User: The target is a hemerythrin-like domain-containing protein from Agaricomycetes: MSFPTDPFEQLHYNMVRAHQTFKLGYDAILKNLENNQEAIKSDLTNFLGYCQAWVISIDTHHDSEEEIVFPFLNQKMDFEPEKEAHKVIHKGLSDITAIVTQFKADPSKFDPDHLKENLVKLKDPLFEHLDVEVEHIKSSKLKEVGFGDAELKDLNQRLDKYAQSHGDPFLVVPYMRSHTPPELKNVWPPMPWVLRKVVIPYVLAWKHSGYWKYAPYSVS

The starting design is a 92-residue minibinder: QERFDFDAVDDLSNPDKRDAFAVFFVETMREFAEEHGFGHGNWLFDDDAYTPDNLRAFADFFIEKNGLSPDGARRLRDFNDRVMEEVERERQ

Predicted structure:
């Protein structure tokens, strides 16, 4: 298991990994709403914060695609269907944010079934989009339409720079780490050792430390 | 990994002080990176920022900029030394 060196494989691999974190977050939120309602009521601020981190991480990812990835790929392909899917997903995520905000303002009105209903509505649009996009950016398809190695290397570098300078690092970075399985923690995303082992667990994940106990894996 | 206790640096048992410290730590890292020319805007992910010499220089910068007490400075340097030991252990 290693991070790909082929820039076409790198783009695809990064998308597969990022999309998996969103699916894992969906499953974690839904599992808690179905099986742990009393526990989340007693720890509601942290659970709602975890939900919000999930939403923000997806929105940040889609923003980077619309700013960096789609304009580049649209030179030789058509990613307007994926951009339209982002609009549907964003509406559903906005509805969930509004619900979470209401429950934060008045915890006595917490309604786990209402939140669950909105998650269930979003599942098919979200998961279908996440799968369709990954199939559309396979290395073979990108090479077939004639993108070159240097172009993809530049795209990956611009995407990395955009991701590192956008989004809330106290939410997005710990979110990605806590949704990366242990066997991949030293592979994805590529990170300096001190960032992975020190800055993330002791600084970035610390600010909202109660959120990440709902995630499937540790932040470190 | 066990949580590191920064009580000697500041009162970090208070959530508001902890949140302020975390933000301030990240901003101090950014300032240090800019002064030393690391990262080109990507300071957090720059391998060159995390060498033993740079981590010691960052600790000294952090101590002076934030006016840490002698006990706070000692605890930060001890923590930094422990990090360097773990880096070496992982390389083996």
């Amino acid at each position: 298991m290693s991070f790909p060196t082929d820039p076409f494989e790198q783009l695809h691999y990064n998308m597969v990994r990022a999309h998996q974190t969103f699916k894992l977050g969906y499953d974690a939120i839904l599992k808690n709403l179905e099986n742990n309602q009393e526990a989340i009521k007693s720890d509601l601020t942290n659970f709602l914060g975890y939900c919000q981190a999930w939403v923000i991480s997806i929105d940040t990812h889609h923003d980077s695609e619309e700013e960096i990835v789609f304009p580049f790929l649209n030179q030789k392909m058509d990613f307007e269907p994926e951009k339209e899917a982002h609009k549907v997903i964003h509406k559903g995520l906005s509805d969930i944010t509004a619900i979470v905000t209401q429950f934060k303002a008045d915890p006595s009105k917490f309604d786990p079934d209402h939140l669950k209903e909105n998650l269930v509505k979003l599942k098919d649009p979200l998961f279908e989009h996440l799968d369709v996009e990954v199939e559309h950016i396979k290395s073979s398809k990108l090479k077939e339409v004639g993108f070159g190695d240097a172009e993809l290397k530049d795209l990956n570098q611009r995407l990395d720079k955009y991701a590192q300078s956008h989004g809330d690092p106290f939410l997005v970075v710990p979110y990605m780490r806590s949704h990366t399985p242990p066997e991949l923690k030293n592979v994805w995303p590529p990170m300096p050792w001190v960032l992975r082992k020190v800055v993330i667990p002791y600084v970035l994940a610390w600010k909202h430390s109660g959120y990440w106990k709902y995630a499937p894996y540790s932040v470190s | 990994q066990e949580r590191f206790d920064f009580d000697a640096v500041d009162d970090l048992s208070n959530p508001d002080k902890r949140d302020a410290f975390a933000v301030f730590f990240v901003e101090t890292m950014r300032e240090f990176a800019e002064e030393h020319g690391f990262g080109h805007g990507n300071w957090l992910f720059d391998d060159d920022a995390y060498t033993p010499d740079n981590l010691r220089a960052f600790a000294d910068f952090f101590i002076e900029k934030n006016g840490l007490s002698p006990d706070g400075a000692r605890r930060l340097r001890d923590f930094n030394d422990r990090v360097m030991e773990e880096v070496e252990r992982e390389r083996q």

Where do they meet?

Advisor: Mostly along a hydrophobic, largely helical stretch of the target, from Met191 to Lys207. Binder Phe45 lies against target Gln164, Met191 and Leu195, binder Tyr50 against Pro192 and Val194, and binder Phe79 and Val83 against Val198. Binder Val26 meets target Phe170. Throughout, residues numbered above 92 are the target's, and the rest are the binder's. Every structure and outcome here comes from computation, not experiment.

User: Describe the binding consequence of F6W with F21Y.

Advisor: None, as predicted. Position 6, in the binder's first helix, has no lasting target contact before or after. Tyr21 loses the contact Phe21 makes with Trp206, which therefore seems dispensable. The starting design remains the parent sequence, the best so far, on which each round builds.

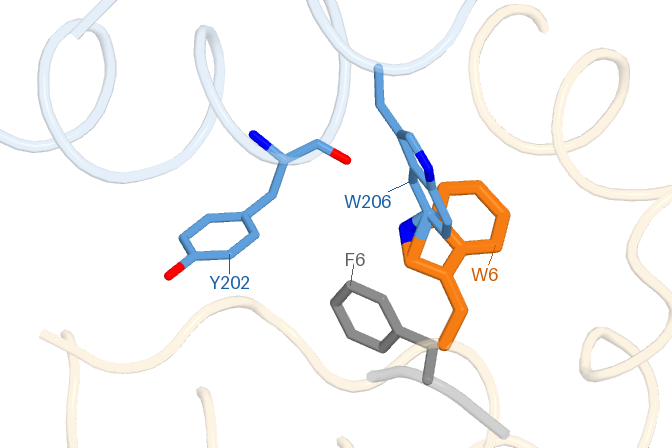
F6W near target Tyr202 and Trp206, with the old side chain gray, the new one orange and target residues blue. In every panel, a dashed line is a polar contact in that particular model; some don't hold up in repeat predictions, and the text doesn't count them.

User: What is your verdict on F45M: a help, a hindrance, or neither?

Advisor: A predicted hindrance, so it is dropped. The variant cannot be placed reliably on the target. Flexible methionine may be a poor substitute for a flat ring against Gln164, Met191 and Leu195.

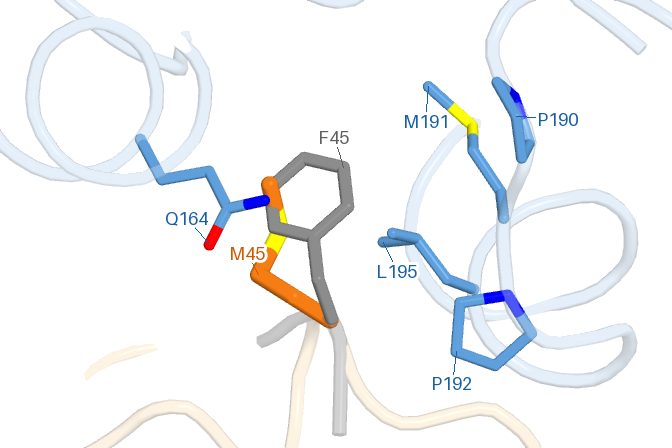
F45M laid onto the parent's pose, near target Gln164, Met191 and Leu195.

User: Tell me if D19Y, L55Q and F79M together compromise binding.

Advisor: Yes, predicted binding is compromised, and the parent sequence stays. In the parent, Asp19 meets Lys207, Leu55 grazes Val194 and Phe79 rests on Val198. Poorer hydrophobic packing is plausible, but the variant's placement is uncertain and no single swap can be blamed.

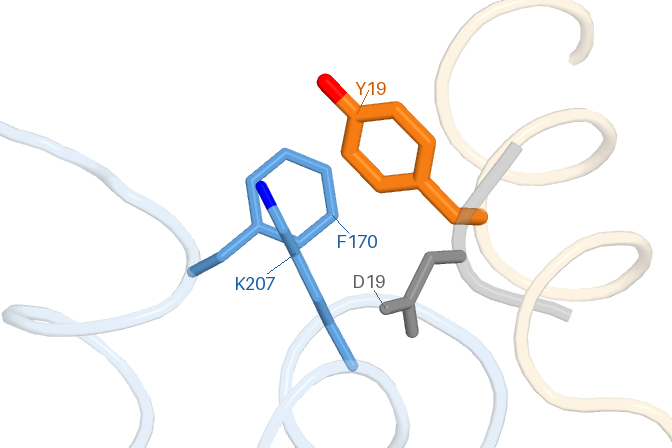
D19Y near target Phe170 and Lys207.

User: Assess whether N42D is likely to gain or lose affinity.

Advisor: Likely to lose affinity, so Asn42 stays. This loop residue sits against Gln164, and the aspartate variant has no dependable pose. A neutral side chain may suit that spot better than a carboxylate, which is costly to shield from water.

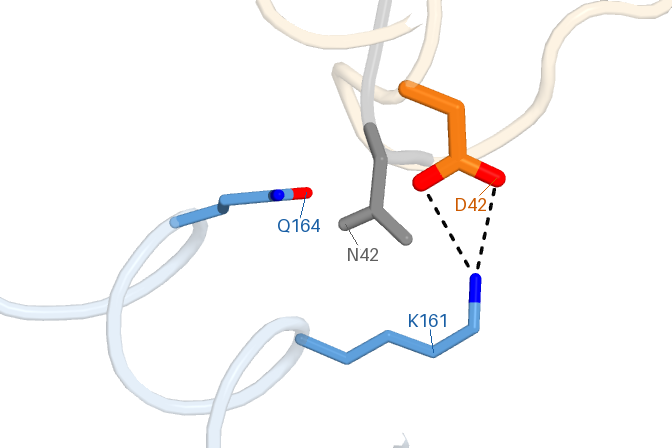
N42D near target Lys161 and Gln164.

User: Categorise F4L with F45W: affinity-enhancing, affinity-reducing, or affinity-neutral.

Advisor: Affinity-enhancing in the model, and both swaps carry forward. Leu4 gives up Phe4's contact with Tyr202, while Trp45 keeps Gln164, Met191 and Leu195 and adds Pro189. The larger ring probably covers this patch better, though neither swap is tested alone.

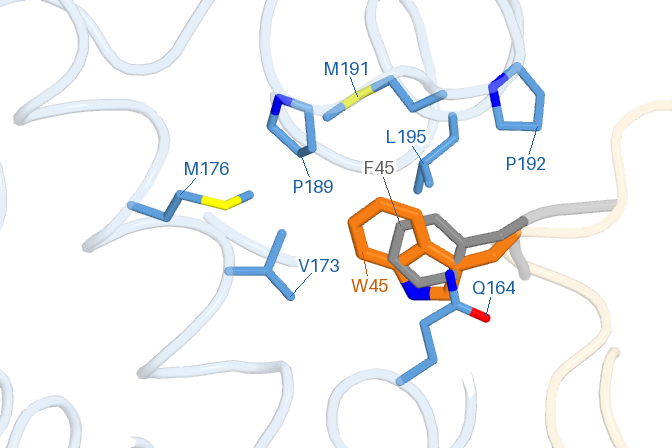
F45W near target Gln164, Pro189, Met191 and Leu195.

User: Would N42T leave the design binding any differently from the parent sequence?

Advisor: Yes, more strongly by prediction, so it is kept. Asn42 only brushes Gln164 in this parent, whereas Thr42 settles against both Gln164 and Lys161. Threonine stays neutral and polar, and its methyl group may help it fit against those long side chains.

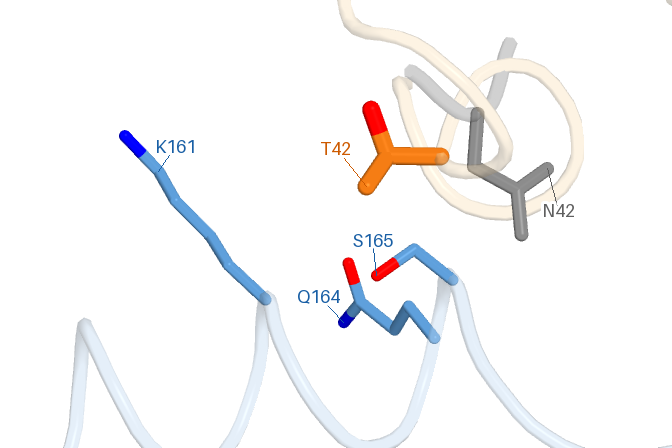
N42T near target Lys161, Gln164 and Ser165.

User: What do F24Q, G41A and R75A do to binding?

Advisor: Decline, according to the prediction, and none is kept. Gly41 skims Gln164 and Ser165, while Ala41 rests on Ser165. Positions 24 and 75 have no stable target contact either way. Binder Phe21 gains contact with Trp206, but Glu90 loses its hydrogen bond to Trp193. That loss, or a disturbed binder fold, could be responsible.

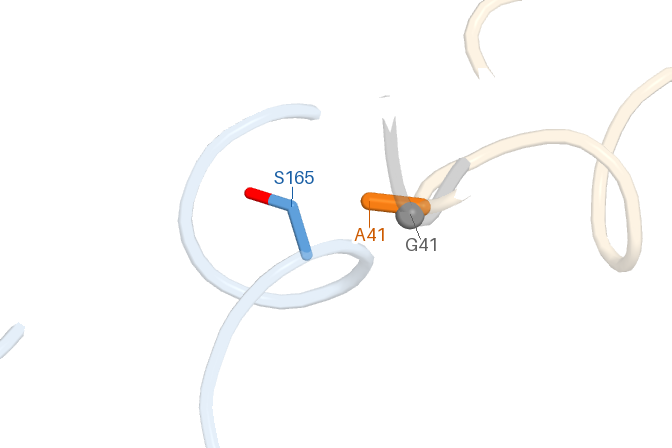
G41A near target Ser165.

User: Is R3E with D19E a help, a hindrance, or neither?

Advisor: Neither, really, as modelled, so the parent sequence stands. Glu3 loses Arg3's contact with Tyr202, while Glu19 meets Lys207 more fully than Asp19 does. Binder Phe21 and Ala22 also pick up Trp206 and Lys207, respectively. The gains and the loss may cancel.

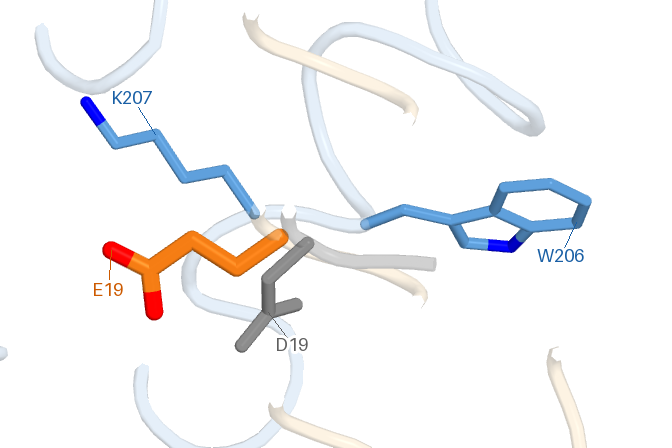
D19E near target Trp206 and Lys207.

User: Tell me if E2L, V9H and G39D compromise binding.

Advisor: They don't; they are predicted to strengthen it, and all three are kept. Where Glu2 hardly reaches Tyr202, Leu2 lies against it and makes a backbone hydrogen bond to it. Asp39 forms a salt bridge with Lys161, which glycine cannot offer, and position 9 stays off the interface. Binder Phe21 and Ala22 gain Trp206 and Lys207, while Glu90 loses its hydrogen bond to Trp193. The new packing and charge pairing are both plausible contributors.

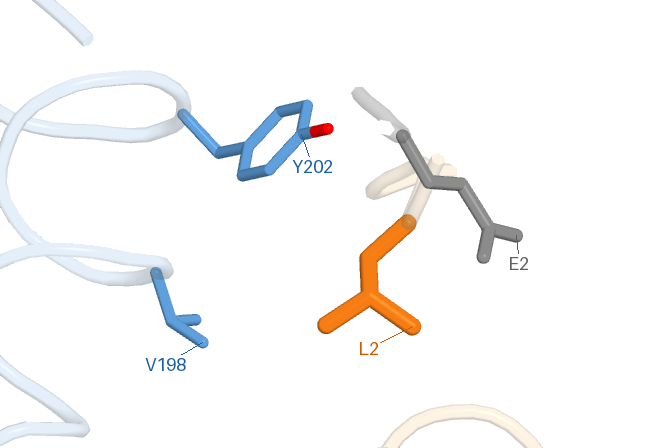
E2L near target Val198 and Tyr202, with the old binder laid onto the new pose.

User: Is Y50L with E90L likely to gain or lose affinity?

Advisor: Likely to lose a great deal, so both are discarded. In the parent, Tyr50 spans Pro192, Val194 and Leu195, and Glu90 lies against Trp193. The variant finds no convincing pose. Leucine may be unable to replace tyrosine's broad ring, though E90L could share the blame.

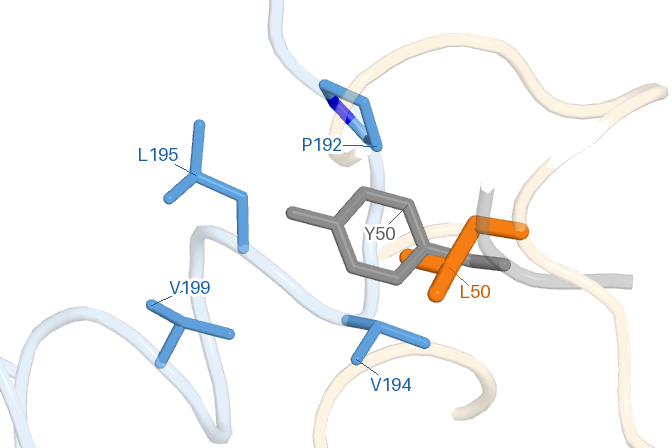
Y50L laid onto the parent's pose, near target Pro192, Val194 and Leu195.

User: How would you categorise F21N, L44F and F79A together?

Advisor: Strongly affinity-reducing in the prediction, leaving the parent sequence unchanged. There, Phe21 meets Trp206, Phe79 meets Val198, and Leu44 lightly touches Pro192, Leu195 and Val199. Removing two rings may strip away packing, and adding one may crowd the loop, but the variant's pose is too uncertain to tell.

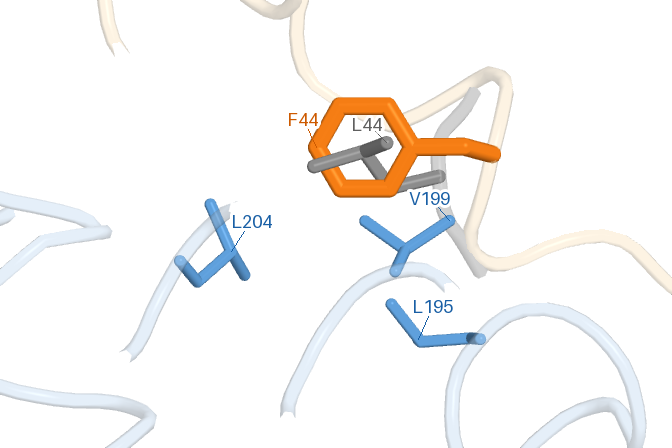
L44F near target Leu195, Val199 and Leu204.

User: Would S13P with M84A make the design bind any differently?

Advisor: Yes, far more strongly as computed, and both join the parent sequence. Neither position holds a target contact before or after. Elsewhere, binder Leu44 and Leu55 gain Leu195 and Val194, while Leu12 loses Trp206 and Thr42 loses Gln164. Proline may stiffen its loop and alanine may let the helices resettle, but the contacts don't explain so large a gain.

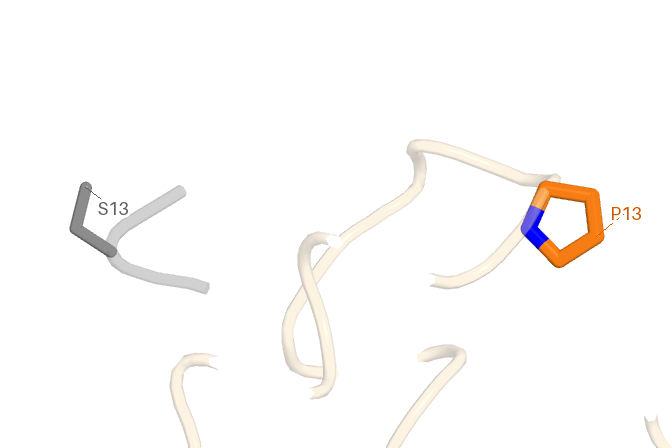
S13P with the old binder laid onto the new pose and no target residue close enough to draw.

User: Give me a verdict on the binding consequence of D19E with E90Q.

Advisor: None, by prediction, so neither is adopted. Position 19 still meets Lys207, position 90 still meets Trp193, and binder Ala22 adds Trp206. Lying against Trp193 apparently needs no negative charge.

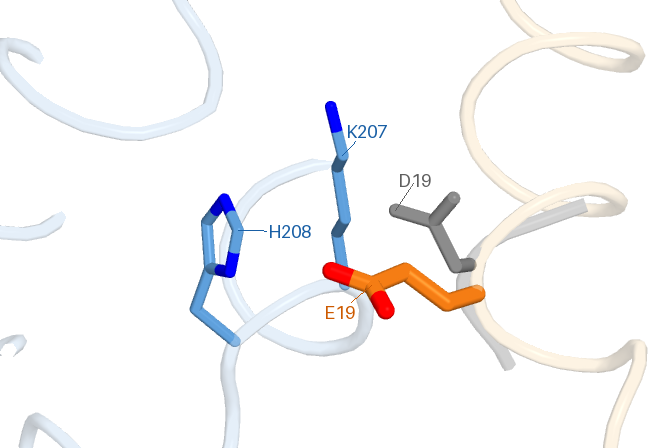
D19E near target Lys207 and His208.

User: Your verdict on L2I, V26L and Y50E: help, hindrance, or neither?

Advisor: A large predicted hindrance, and all are dropped. In the parent, Leu2's backbone hydrogen-bonds to Tyr202, Val26 meets Phe170, and Tyr50 covers Pro192 and Val194. No trustworthy pose emerges for the variant. Glutamate probably suits that nonpolar patch poorly, although the other swaps may also matter.

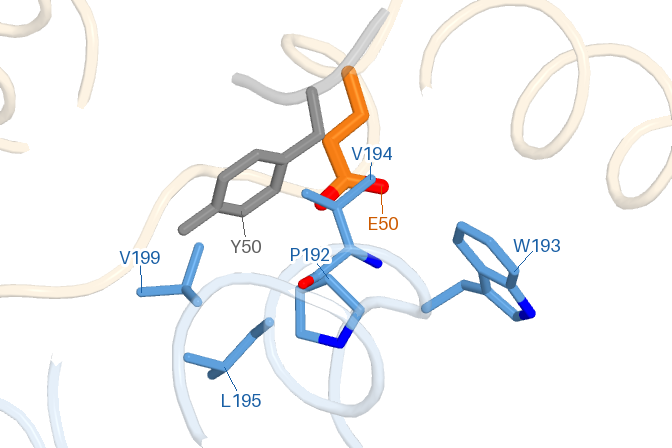
Y50E laid onto the parent's pose, near target Pro192, Val194 and Leu195.

User: Does D19E with D78R compromise binding?

Advisor: No, modelled binding is intact, and the parent sequence stays. Glu19 meets Lys207 as Asp19 does, and the charge reversal at position 78 involves no persistent target contact.

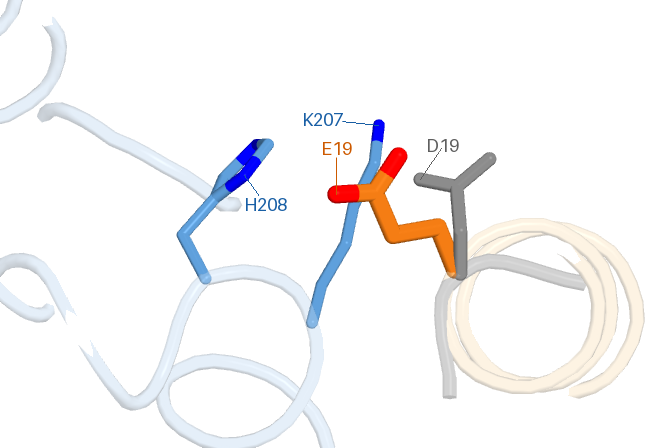
D19E beside target Lys207 and His208.

User: Assess whether D19E alone is likely to gain or lose affinity.

Advisor: Likely neither; predicted affinity holds, and Asp19 stays. Either acid reaches Lys207, so the extra length seems to add little. Binder Arg3 gains Tyr202 and Arg18 hydrogen-bonds to the backbone of Trp206, without evident benefit.

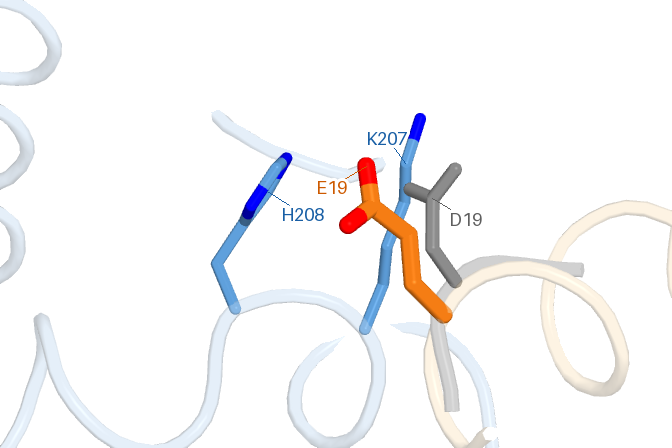
D19E with target Lys207 and His208.

User: Categorise V26W with V83Y: enhancing, reducing, or neutral.

Advisor: Sharply affinity-reducing as computed, so neither is kept. Trp26 extends beyond Val26's partner, Phe170, to Pro169, Val203 and Leu204. Tyr83 keeps Val198 but trades Val194 for Trp193. Meanwhile, binder Val23, Asp47 and Leu55 lose Phe170, Pro192 and Val194, respectively. The bulky rings may gain their own contacts by propping the other surfaces apart.

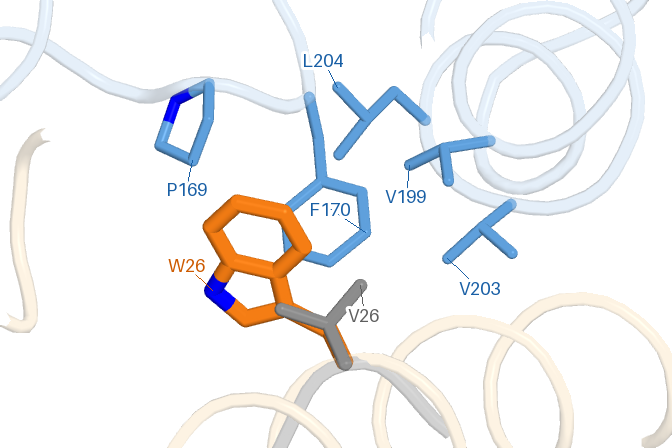
V26W near target Pro169, Phe170, Val203 and Leu204.

User: Which design comes out best?

Advisor: The one carrying E2L, F4L, V9H, S13P, G39D, N42T, F45W and M84A, which is predicted to bind far better than the start: QLRLDFDAHDDLPNPDKRDAFAVFFVETMREFAEEHGFDHGTWLWDDDAYTPDNLRAFADFFIEKNGLSPDGARRLRDFNDRVAEEVERERQ

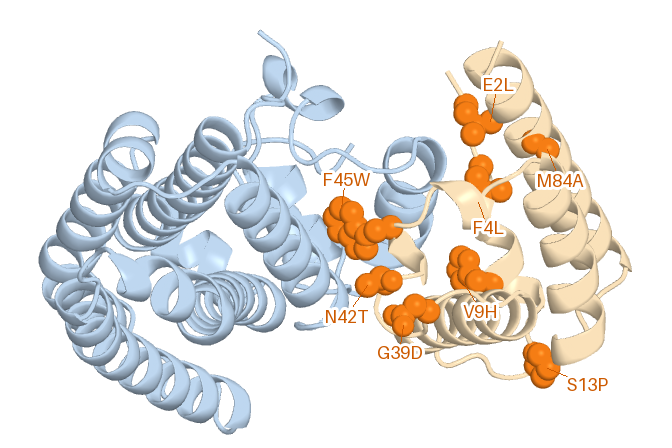
The whole final complex, with the target pale blue, the binder pale orange and side chains that differ from the start as orange spheres.

User: What does this target want from a binder?

Advisor: The predictions favor broad aromatic rings in the binder's loop: Trp45 against target Gln164, Pro189, Met191 and Leu195, and Tyr50 against Pro192 and Val194. Binder Phe25, Leu44, Leu55 and Phe79 extend the hydrophobic surface, with compact valines at 26 and 83. Near target Lys161, the better designs have neutral threonine at 42 and an acid at 39, and at Tyr202 they have leucine at 2. Either acid serves at 19, and glutamate or glutamine at 90. Pro13 and Ala84 are favored as a pair, apparently indirectly.

The predictions argue against methionine at 45 and aspartate at 42. They also disfavor removing the rings at 50 and 79 or enlarging 26 and 83, though that evidence comes only from combined swaps.